# Mutating an antibody Fv against a Clostridium STAS domain protein

Our target was a STAS domain-containing protein from Clostridium: MKKHEINLDKGKKELGVKVWGMYEEKDAKSFIEEFQKTASAIQPSEYTLSFDCKELKVSTRDMVPMLEGCFKMYKDLNFNKVIINAGNNATLKMQFTRIARNAGLDAKIM

Our starting antibody Fv, with heavy (HC) and light (LC) chains each numbered sequentially, was: VH: QVQLVQSGAEVKKPGASVKVSCKASGYTFPYPFTHWVRQAPGQGLEWMGYIADYFGMDKYNEKFKGKATMTSDTSASTAYMELSSLRSDDTAVYYCAREVFRPDQSFYWGQGTTVTVSS VL: DIVMTQSPSTLSASVGDRVTITCKASQSIDDRLAWYQQKPGKAPKLLISDASTLQSGVPSRFSGSGSGTEFTLTISSLQPDDFATYFCQQYLTWPLTFGQGTKLEIK

The two are predicted to dock like this:
């Protein structure tokens, strides 16, 4: 069962991503496939990348390298702006802040 | 256009090892999943595993655990597969294939590397 | 492991014929099915993904259908260039598995 939705709005220049639940390797691979396919159809530097992570669980230790690889991918694609909404989950915000710093990703984490 | 070029044919004796390389050129999409597939003489295709080192991801077909070791060098756009303790039934053509997430095509194959194991 | 069984093993047909190759999965794979063409001495070429999605540059005479456990590849009007072996492949679960192949011979 899919644990993400990706919505491309070319009019607003926004790539919206909603993710939820606890990710295993298969879920991450599925997300990475769809994300890269969507991103390849645009010029990311013209787009805002927005994540809705309010229902996402904190990543386990063995999944952290995969999450960091994704953050590095977002940095390398050079989106105009990256916004990550972790909702009321302070632990998730701390995890994202550390991983964004390690990946060199300039993101607004809320 | 993406092109995958594999290292040349190898002839090995039983007990030796071999390392096959797979280099991408014309490649603009940075984060591929690289698969390895073998085809023994007169037989069909067998999936061996994939590696996506950039994401810290890999998966081995249980049949090839301990036999095959997949690695990559992202800076050189090159994937490797090493086969150890070669036996005559390891004789096959070994293909690399990359998932490349482009709108026009999502999968590219190397030309294959023939590994022959004989006494 | 999911076993993929193709039929027929060999198919002989004339230029212009409509040909159909069948692939059966040992359990449901939804629509996670690819079709490949392989010519002697060459790597496989992806024709169709997700059971029915034609890949860029593949002639429109190729089509795929099916879901669950039974799938077909159809060539609506066989051309000389279509002489090859055809493989189905499932990618729903690990390990990825291929059918044994169907050799298409042109009369």
């Amino acid at each position: 069962m899919k644990k993400h939705e990706i919505n491309l709005d070319k009019g607003k220049k926004e790539l919206g991503v909603k993710v939820w639940g606890m990710y295993e390797e298969k879920d991450a691979k599925s997300f990475i496939e769809e994300f890269q396919k969507t991103a390849s159809a645009i010029q990311p530097s013209e787009y805002t990348l927005s994540f809705d992570c309010k229902e996402l669980k904190v990543s386990t230790r063995d999944m952290v390298p995969m999450l960091e690889g994704c953050f590095k991918m977002y940095k390398d694609l050079n989106f105009n702006k990256v916004i990550i909404n972790a909702g009321n989950n302070a632990t998730l915000k701390m995890q994202f802040t550390r991983i964004a710093r390690n990946a060199g990703l300039d993101a607004k984490i809320m | 256009q993406v092109q995958l070029v594999q290292s040349g044919a190898e002839v090995k004796k039983p007990g030796a090892s071999v390392k096959v390389s797979c280099k991408a050129s014309g490649y603009t999409f940075p984060y591929p999943f690289t698969h390895w597939v073998r085809q023994a003489p007169g037989q069909g295709l067998e999936w061996m595993g994939y590696i996506a080192d950039y994401f810290g991801m890999d998966k081995y077909n249980e049949k090839f655990k301990g036999k095959a070791t997949m690695t990559s060098d992202t800076s050189a756009s090159t994937a490797y597969m090493e086969l150890s303790s070669l036996r005559s039934d390891d004789t096959a053509v070994y293909y690399c294939a990359r998932e490349v997430f482009r709108p026009d095509q999502s999968f590219y194959w190397g030309q294959g590397t023939t590994v022959t194991v004989s006494s | 492991d999911i076993v993929m069984t193709q039929s027929p093993s060999t198919l002989s047909a004339s230029v212009g014929d409509r040909v159909t190759i069948t692939c059966k999965a040992s359990q449901s794979i939804d629509d996670r099915l690819a079709w490949y063409q392989q010519k002697p001495g060459k790597a496989p070429k992806l024709l169709i993904s997700d059971a029915s999605t034609l890949q860029s540059g593949v002639p429109s005479r190729f089509s795929g259908s099916g879901s669950g456990t039974e799938f077909t590849l159809t060539i609506s009007s066989l051309q000389p260039d279509d002489f090859a072996t055809y493989f189905c492949q499932q990618y729903l679960t690990w390990p990825l598995t291929f059918g044994q192949g169907t050799k298409l011979e042109i009369k």

All structures and binding effects here were computed, and none was tested by experiment.

## HC F55N

The first mutation was HC F55N, in CDR-H2. In the starting design, our current lead, this phenylalanine rested against target I32, G69, C70 and M73. The mutation was predicted to strongly disfavor binding. No reliable pose emerged, but a small polar amide was probably a poor partner for that largely nonpolar patch.

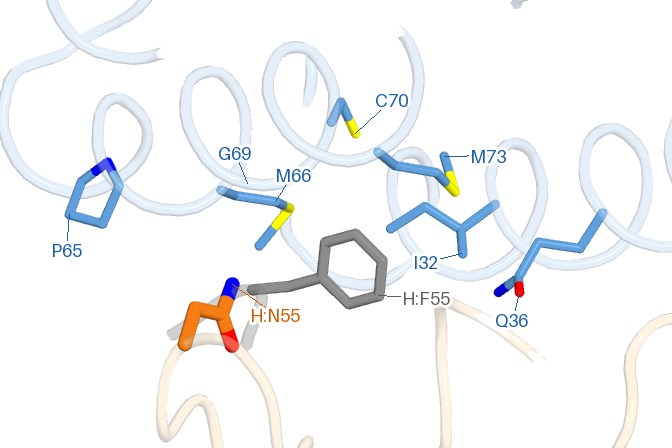
HC F55N is overlaid on the earlier pose near target I32, G69, C70 and M73, with the old side chain gray, the new orange and the target's residues blue. Each close-up shows one of several predicted models, with close polar atoms joined by dashes; the text goes by what most predictions agree on, which may be fewer bonds.

## HC F55I

HC F55I offered the same patch a branched hydrophobic side chain. Per the model, it probably impaired recognition of the target relative to the current lead. The mutant could not be placed with confidence, though the result suggested that being greasy was not enough here.

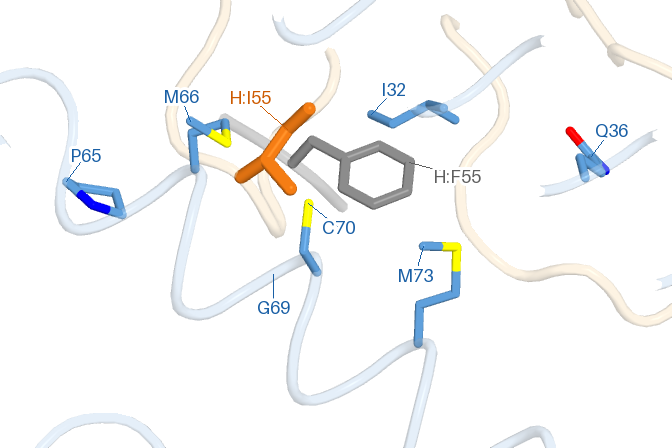
HC F55I is shown beside target I32, G69, C70 and M73.

## HC F101L

Over in CDR-H3, HC F101 leaned on target E33 and Q36, and its backbone hydrogen-bonded to target S40. Following HC F101L, the target was expected to be bound worse than by the current lead. The pose was uncertain; perhaps leucine covered less of the helix than the flat ring had.

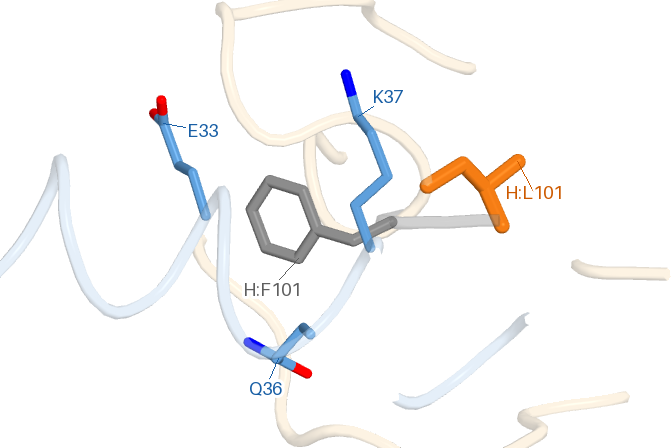
HC F101L is overlaid on the earlier pose near target E33, Q36 and K37.

## HC F29S, HC F101L and HC R102Y

This mutant combined HC F101L with HC F29S, removing a CDR-H1 ring that touched target Q36, and HC R102Y, replacing an arginine that grazed target S40. Set against the current lead, its predicted binding was inferior. It gave no dependable contacts to inspect, and since HC F101L had already lost alone, we could not judge the other two mutations.

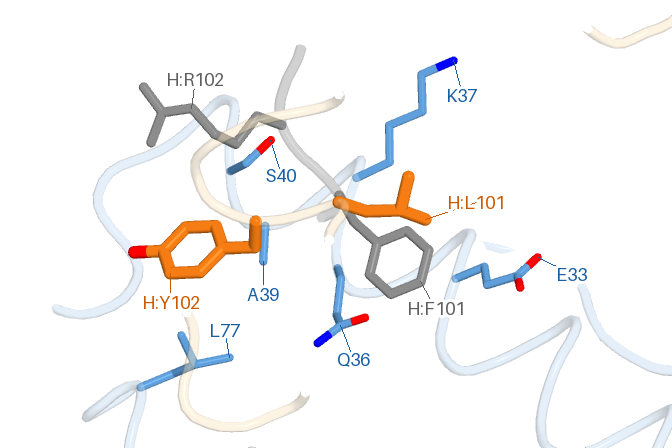
HC F101L and HC R102Y appear with target E33, Q36, K37 and S40.

## HC F55M

HC F55M put a flexible, sulfur-containing chain where the ring had met target I32 and M73. Honestly, this mutant looked like a step backward in the prediction. Its placement remained unclear, but methionine, like isoleucine, presumably lacked the broad, rigid face that suited this patch.

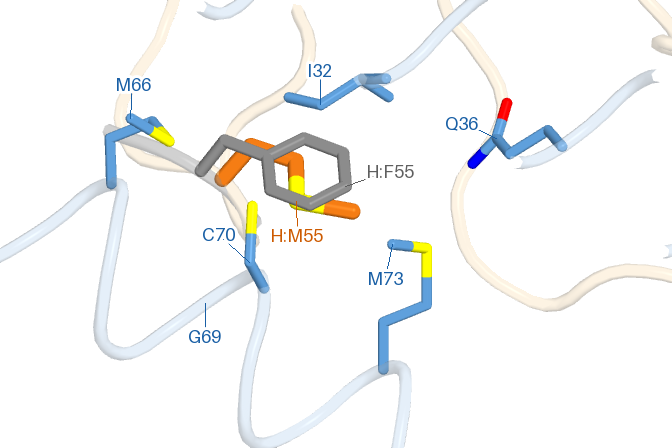
HC F55M is shown with target I32, G69, C70 and M73.

## HC F55S

HC F55S left only a short hydroxyl-bearing side chain in place of that ring. Following this mutation, the modeled complex showed severely impaired binding compared with the current lead. There was no trustworthy pose. Both small polar replacements had now fared worse than both hydrophobic ones, suggesting that burying nonpolar surface mattered here.

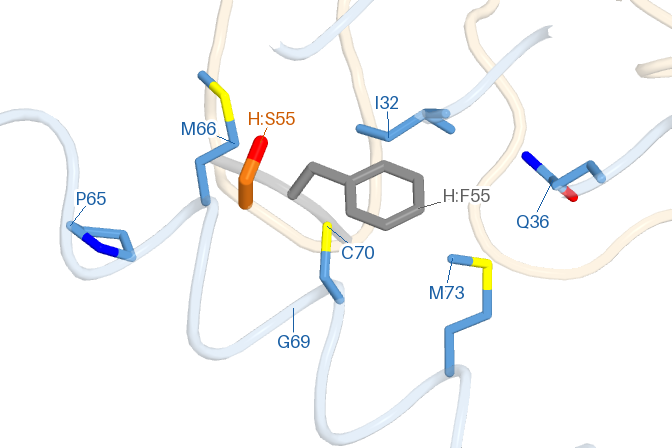
HC F55S is overlaid on the earlier pose near target I32, G69, C70 and M73.

## HC F33Q

In CDR-H1, HC F33Q replaced a ring lying against target K29 and I32. The mutation was predicted to disfavor binding relative to the current lead. The new geometry was unresolved, but glutamine likely made a poorer cover for the isoleucine and the lysine's hydrocarbon stem.

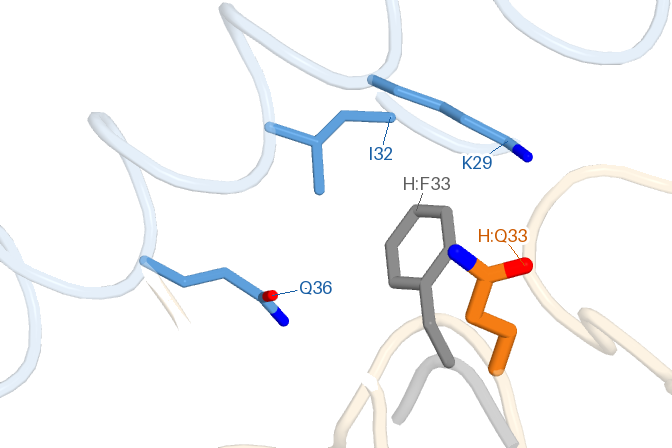
HC F33Q appears beside target K29, I32 and Q36.

## HC F55E, HC M57Y and HC R102S

Here HC F55E put a charge at the nonpolar patch, HC M57Y replaced a methionine touching target K29 and M66, and HC R102S shortened the arginine near target S40. Per the model, the trio probably impaired recognition severely compared with the current lead. No convincing pose was found. Burying glutamate was a plausible cost, although the three effects could not be separated.

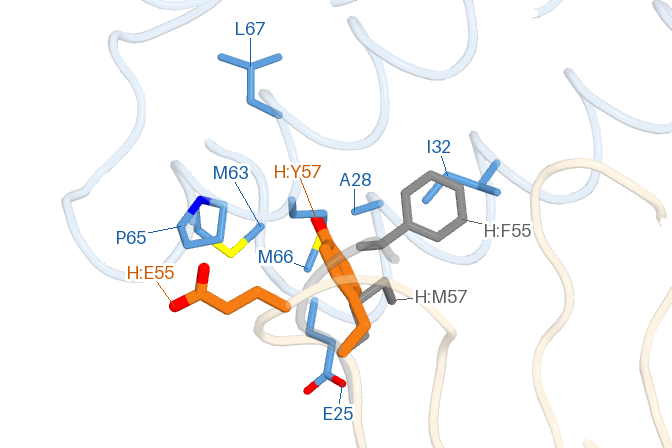
HC M57Y and HC F55E are overlaid on the earlier pose near target E25, A28, I32 and M66.

## HC F33E

What about an acid in place of the ring beside target K29 and I32? Following HC F33E, the target was expected to be bound worse than by the current lead. You might have imagined a salt bridge to the lysine, but there was no reliable structure to support one. As with glutamine, lost ring packing was a likely cost.

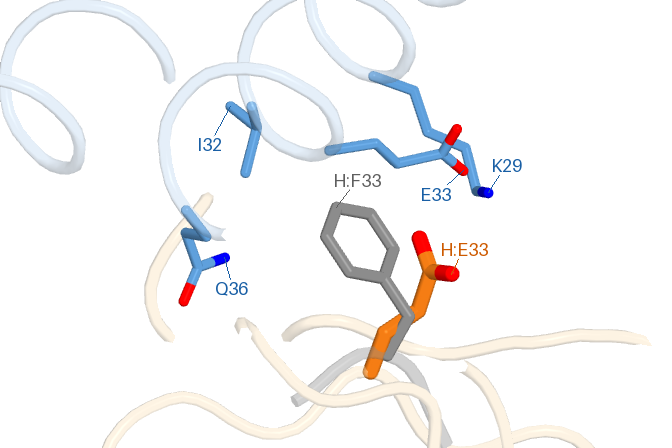
HC F33E is overlaid on the earlier pose near target K29, I32 and E33.

## HC G56S, HC R102F and LC W94Y

HC G56S changed a glycine with no lasting target contact, HC R102F replaced the arginine grazing target S40, and LC W94Y changed a CDR-L3 tryptophan resting on target K29. Set against the current lead, this mutant's predicted binding was far superior. It became the current lead, and all three mutations were carried forward.

LC Y94 now lay against target E25 and hydrogen-bonded to it. HC S56 only brushed target P65 and M66, as HC F102 did target S40. Pairing a tyrosine hydroxyl with a carboxylate was an attractive explanation, but no mutant isolated it.

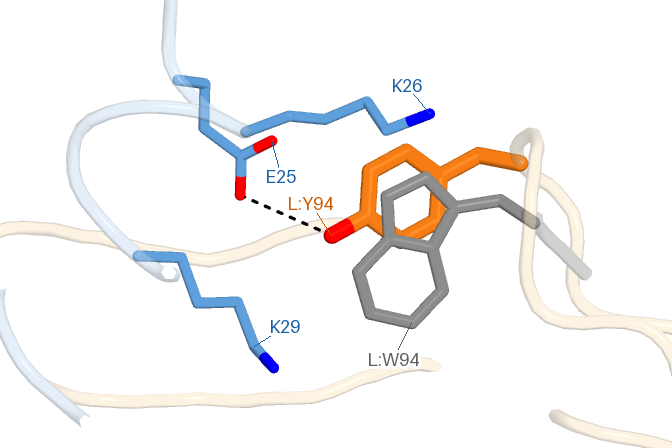
LC W94Y is shown with target E25, K26 and K29.

## HC Y54F

HC Y54F removed the hydroxyl from a CDR-H2 tyrosine that touched target K72 and M73 and hydrogen-bonded to their backbone and to target D76. Honestly, this mutant looked like a large improvement in the prediction, and it became the current lead.

The ring still met target K72 and M73, while HC Y31 regained a hydrogen bond to target D76 that it had made in the starting design. Perhaps the two tyrosines had competed for that aspartate, and removing one hydroxyl let the other settle in.

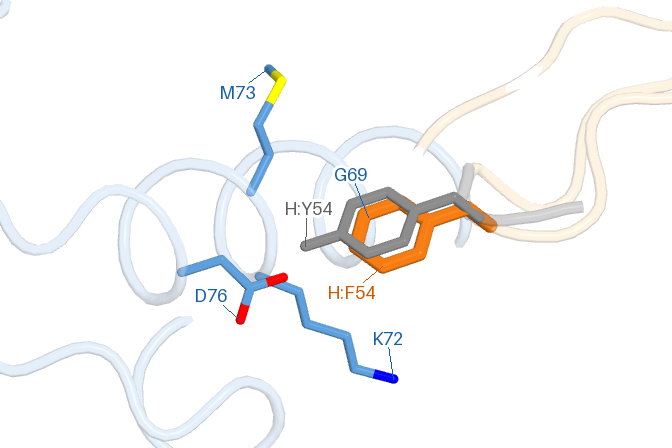
HC Y54F appears beside target G69, K72, M73 and D76.

## HC P32S

HC P32S replaced a CDR-H1 proline that made no consistent contact with the target. Following this mutation, the modeled complex showed improved binding, and the mutant became the current lead.

The serine made no consistent contact either. However, neighboring HC Y31 gained a hydrogen bond to the backbone of target K72 and settled against target K72 and D76, while HC F54 lost its packing with target K72 and M73. Releasing proline's backbone constraint may have let the loop seat its tyrosine better.

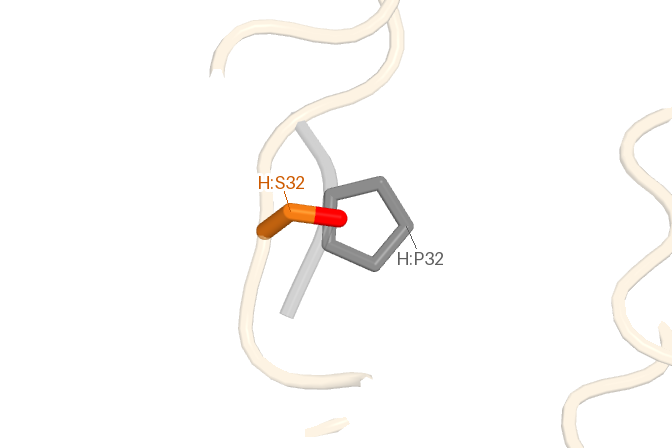
HC P32S is shown with no target residue close enough to draw.

## HC F54L, HC F102I and LC Y94K

This mutant replaced three rings through HC F54L, HC F102I and LC Y94K. In the current lead, HC F54 skimmed target G69, HC F102 now nestled among target Q36, A39, S40, P44 and L77, and LC Y94 hydrogen-bonded to target E25. Together, the mutations were predicted to strongly disfavor binding.

HC L54 still skimmed target G69, but HC I102 kept only target S40. LC K94 lost the glutamate contact and sat near target K29, and HC Y31 lost its bond to the target K72 backbone. Reduced packing and repulsion between lysines could both have contributed.

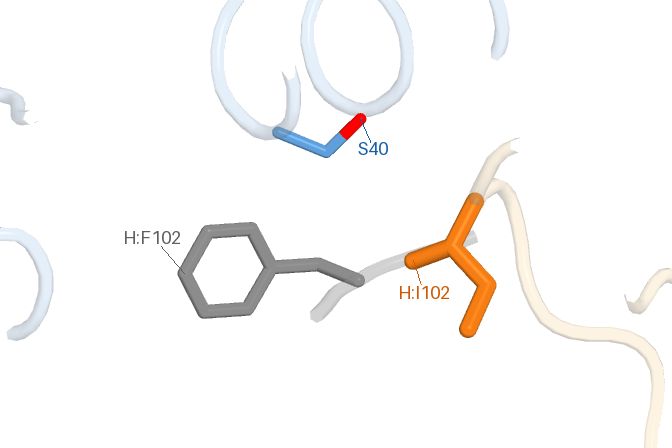
HC F102I appears near target S40, with the old binder overlaid on the new pose.

## HC F33Y, HC F101Y and LC Y94K

HC F33Y added a hydroxyl to the ring against target K29 and I32, and HC F101Y did likewise beside target E33, Q36 and K37. LC Y94K replaced the tyrosine bonded to target E25. Per the model, these mutations probably impaired recognition greatly relative to the current lead.

The pose shifted. HC Y33 hydrogen-bonded to target E25, LC K94 formed a salt bridge with it, and HC Y101 moved onto target K26, K29 and S30. Meanwhile, HC F29 lost target Q36, M73 and L77. The new contacts apparently could not repay the disrupted packing.

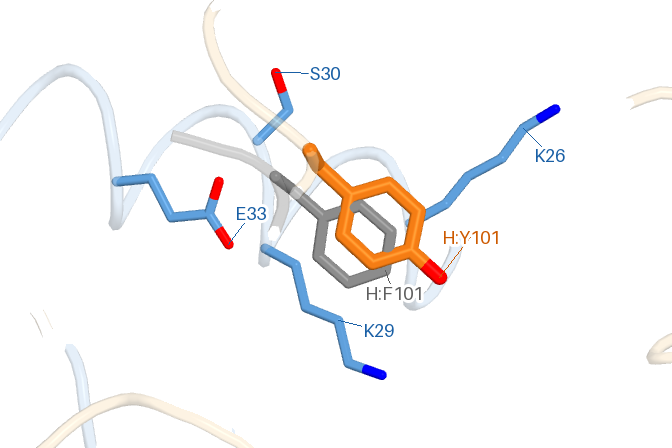
HC F101Y appears with target K26, K29, S30 and E33, with the old binder overlaid on the new pose.

## HC F55E, HC D58I and HC E99K

HC F55E replaced the ring on the nonpolar patch, and HC D58I changed an aspartate just reaching target E25. HC E99K reversed a CDR-H3 charge that paired with target K29 but also sat near target E33. Following these mutations, the target was expected to be bound worse than by the current lead.

The binder adopted a different pose, with HC K99 salt-bridged to target D76, the HC I58 backbone bonded to target S40, and HC E55 lacking a stable partner. Losing both the ring and the original salt bridge may have undone the earlier arrangement.

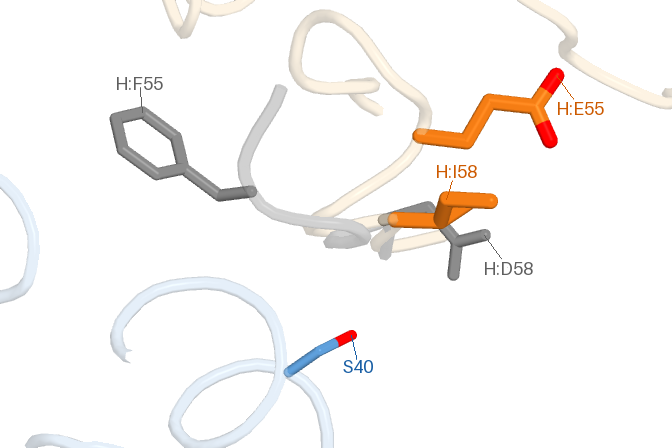
HC F55E and HC D58I appear with target S40, with the old binder overlaid on the new pose.

## HC M57F

HC M57F put a ring where methionine had fitted against target A28, K29 and M66. Set against the current lead, its computed binding was inferior.

The phenylalanine touched target E25, A28 and M66, but HC Y50 and LC Y94 lost their packing against target E25, and HC S56 lost target P65. The rigid ring probably crowded neighbors that a flexible methionine had accommodated.

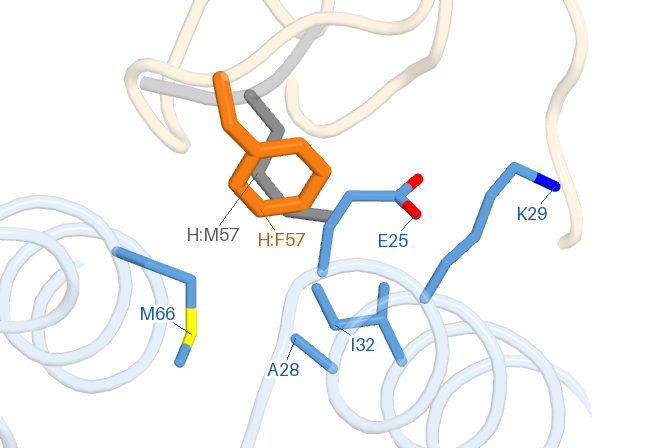
HC M57F is shown among target E25, A28, K29, I32 and M66.

## HC Y31H, HC E99Y and HC F102Y

HC Y31H changed the tyrosine against target K72, M73 and D76, and HC E99Y replaced the acid paired with target K29. HC F102Y added a hydroxyl to the ring near target A39, P44 and L77. Honestly, in the prediction this mutant looked like a step backward from the current lead.

HC H31 kept hydrogen bonds to target Q36 and D76 but lost target K72. HC Y99 found no steady partner, and HC Y102 merely grazed target S40. Any of these losses might have outweighed the renewed packing of HC F54 against target K72 and M73.

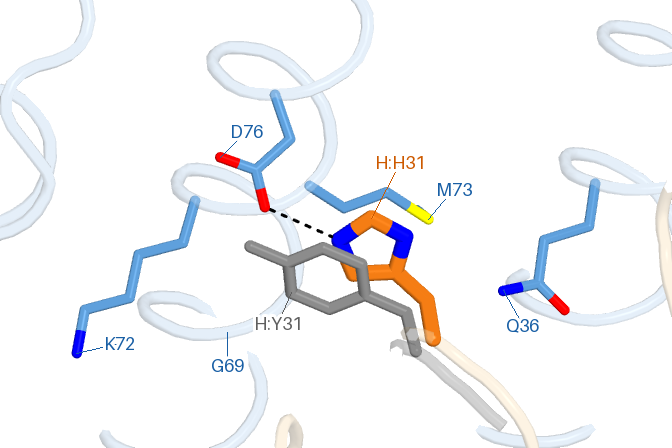
HC Y31H appears with target Q36, K72, M73 and D76.

## What the predictions favored

The best design overall carried HC P32S, HC Y54F, HC G56S, HC R102F and LC W94Y. It had a confidently modeled interface and far better predicted binding than the start.

Its sequence was: VH: QVQLVQSGAEVKKPGASVKVSCKASGYTFPYSFTHWVRQAPGQGLEWMGYIADFFSMDKYNEKFKGKATMTSDTSASTAYMELSSLRSDDTAVYYCAREVFFPDQSFYWGQGTTVTVSS VL: DIVMTQSPSTLSASVGDRVTITCKASQSIDDRLAWYQQKPGKAPKLLISDASTLQSGVPSRFSGSGSGTEFTLTISSLQPDDFATYFCQQYLTYPLTFGQGTKLEIK

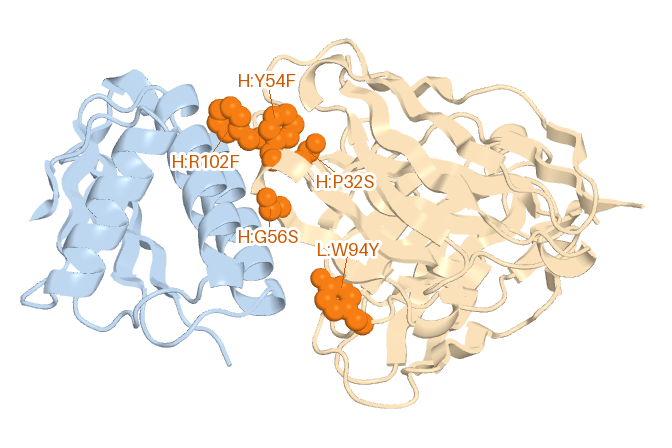
The whole final complex shows the target in pale blue, the binder in pale orange and side chains differing from the start as orange spheres.

So what did this target want? The predictions favored aromatic packing against its helices, most clearly phenylalanine at HC 55 over target I32, G69, C70 and M73. Phenylalanine also beat each single replacement at HC 33 and HC 101, while HC F29 and HC F102 reached target Q36 and L77. At HC 57, flexible methionine was preferred to phenylalanine.

Around those contacts, the favored design paired HC Y31 with target D76 and the K72 backbone, and HC Y50 and LC Y94 with target E25. Salt bridges joined HC E99 to target K29 and LC R32 to target E33. Phenylalanine at HC 54 and serine at HC 32 seemed to help indirectly, through HC Y31.

The predictions argued against polar or nonaromatic replacements at HC 55, amide or acid side chains at HC 33, and combinations that gained new polar contacts at the expense of established packing.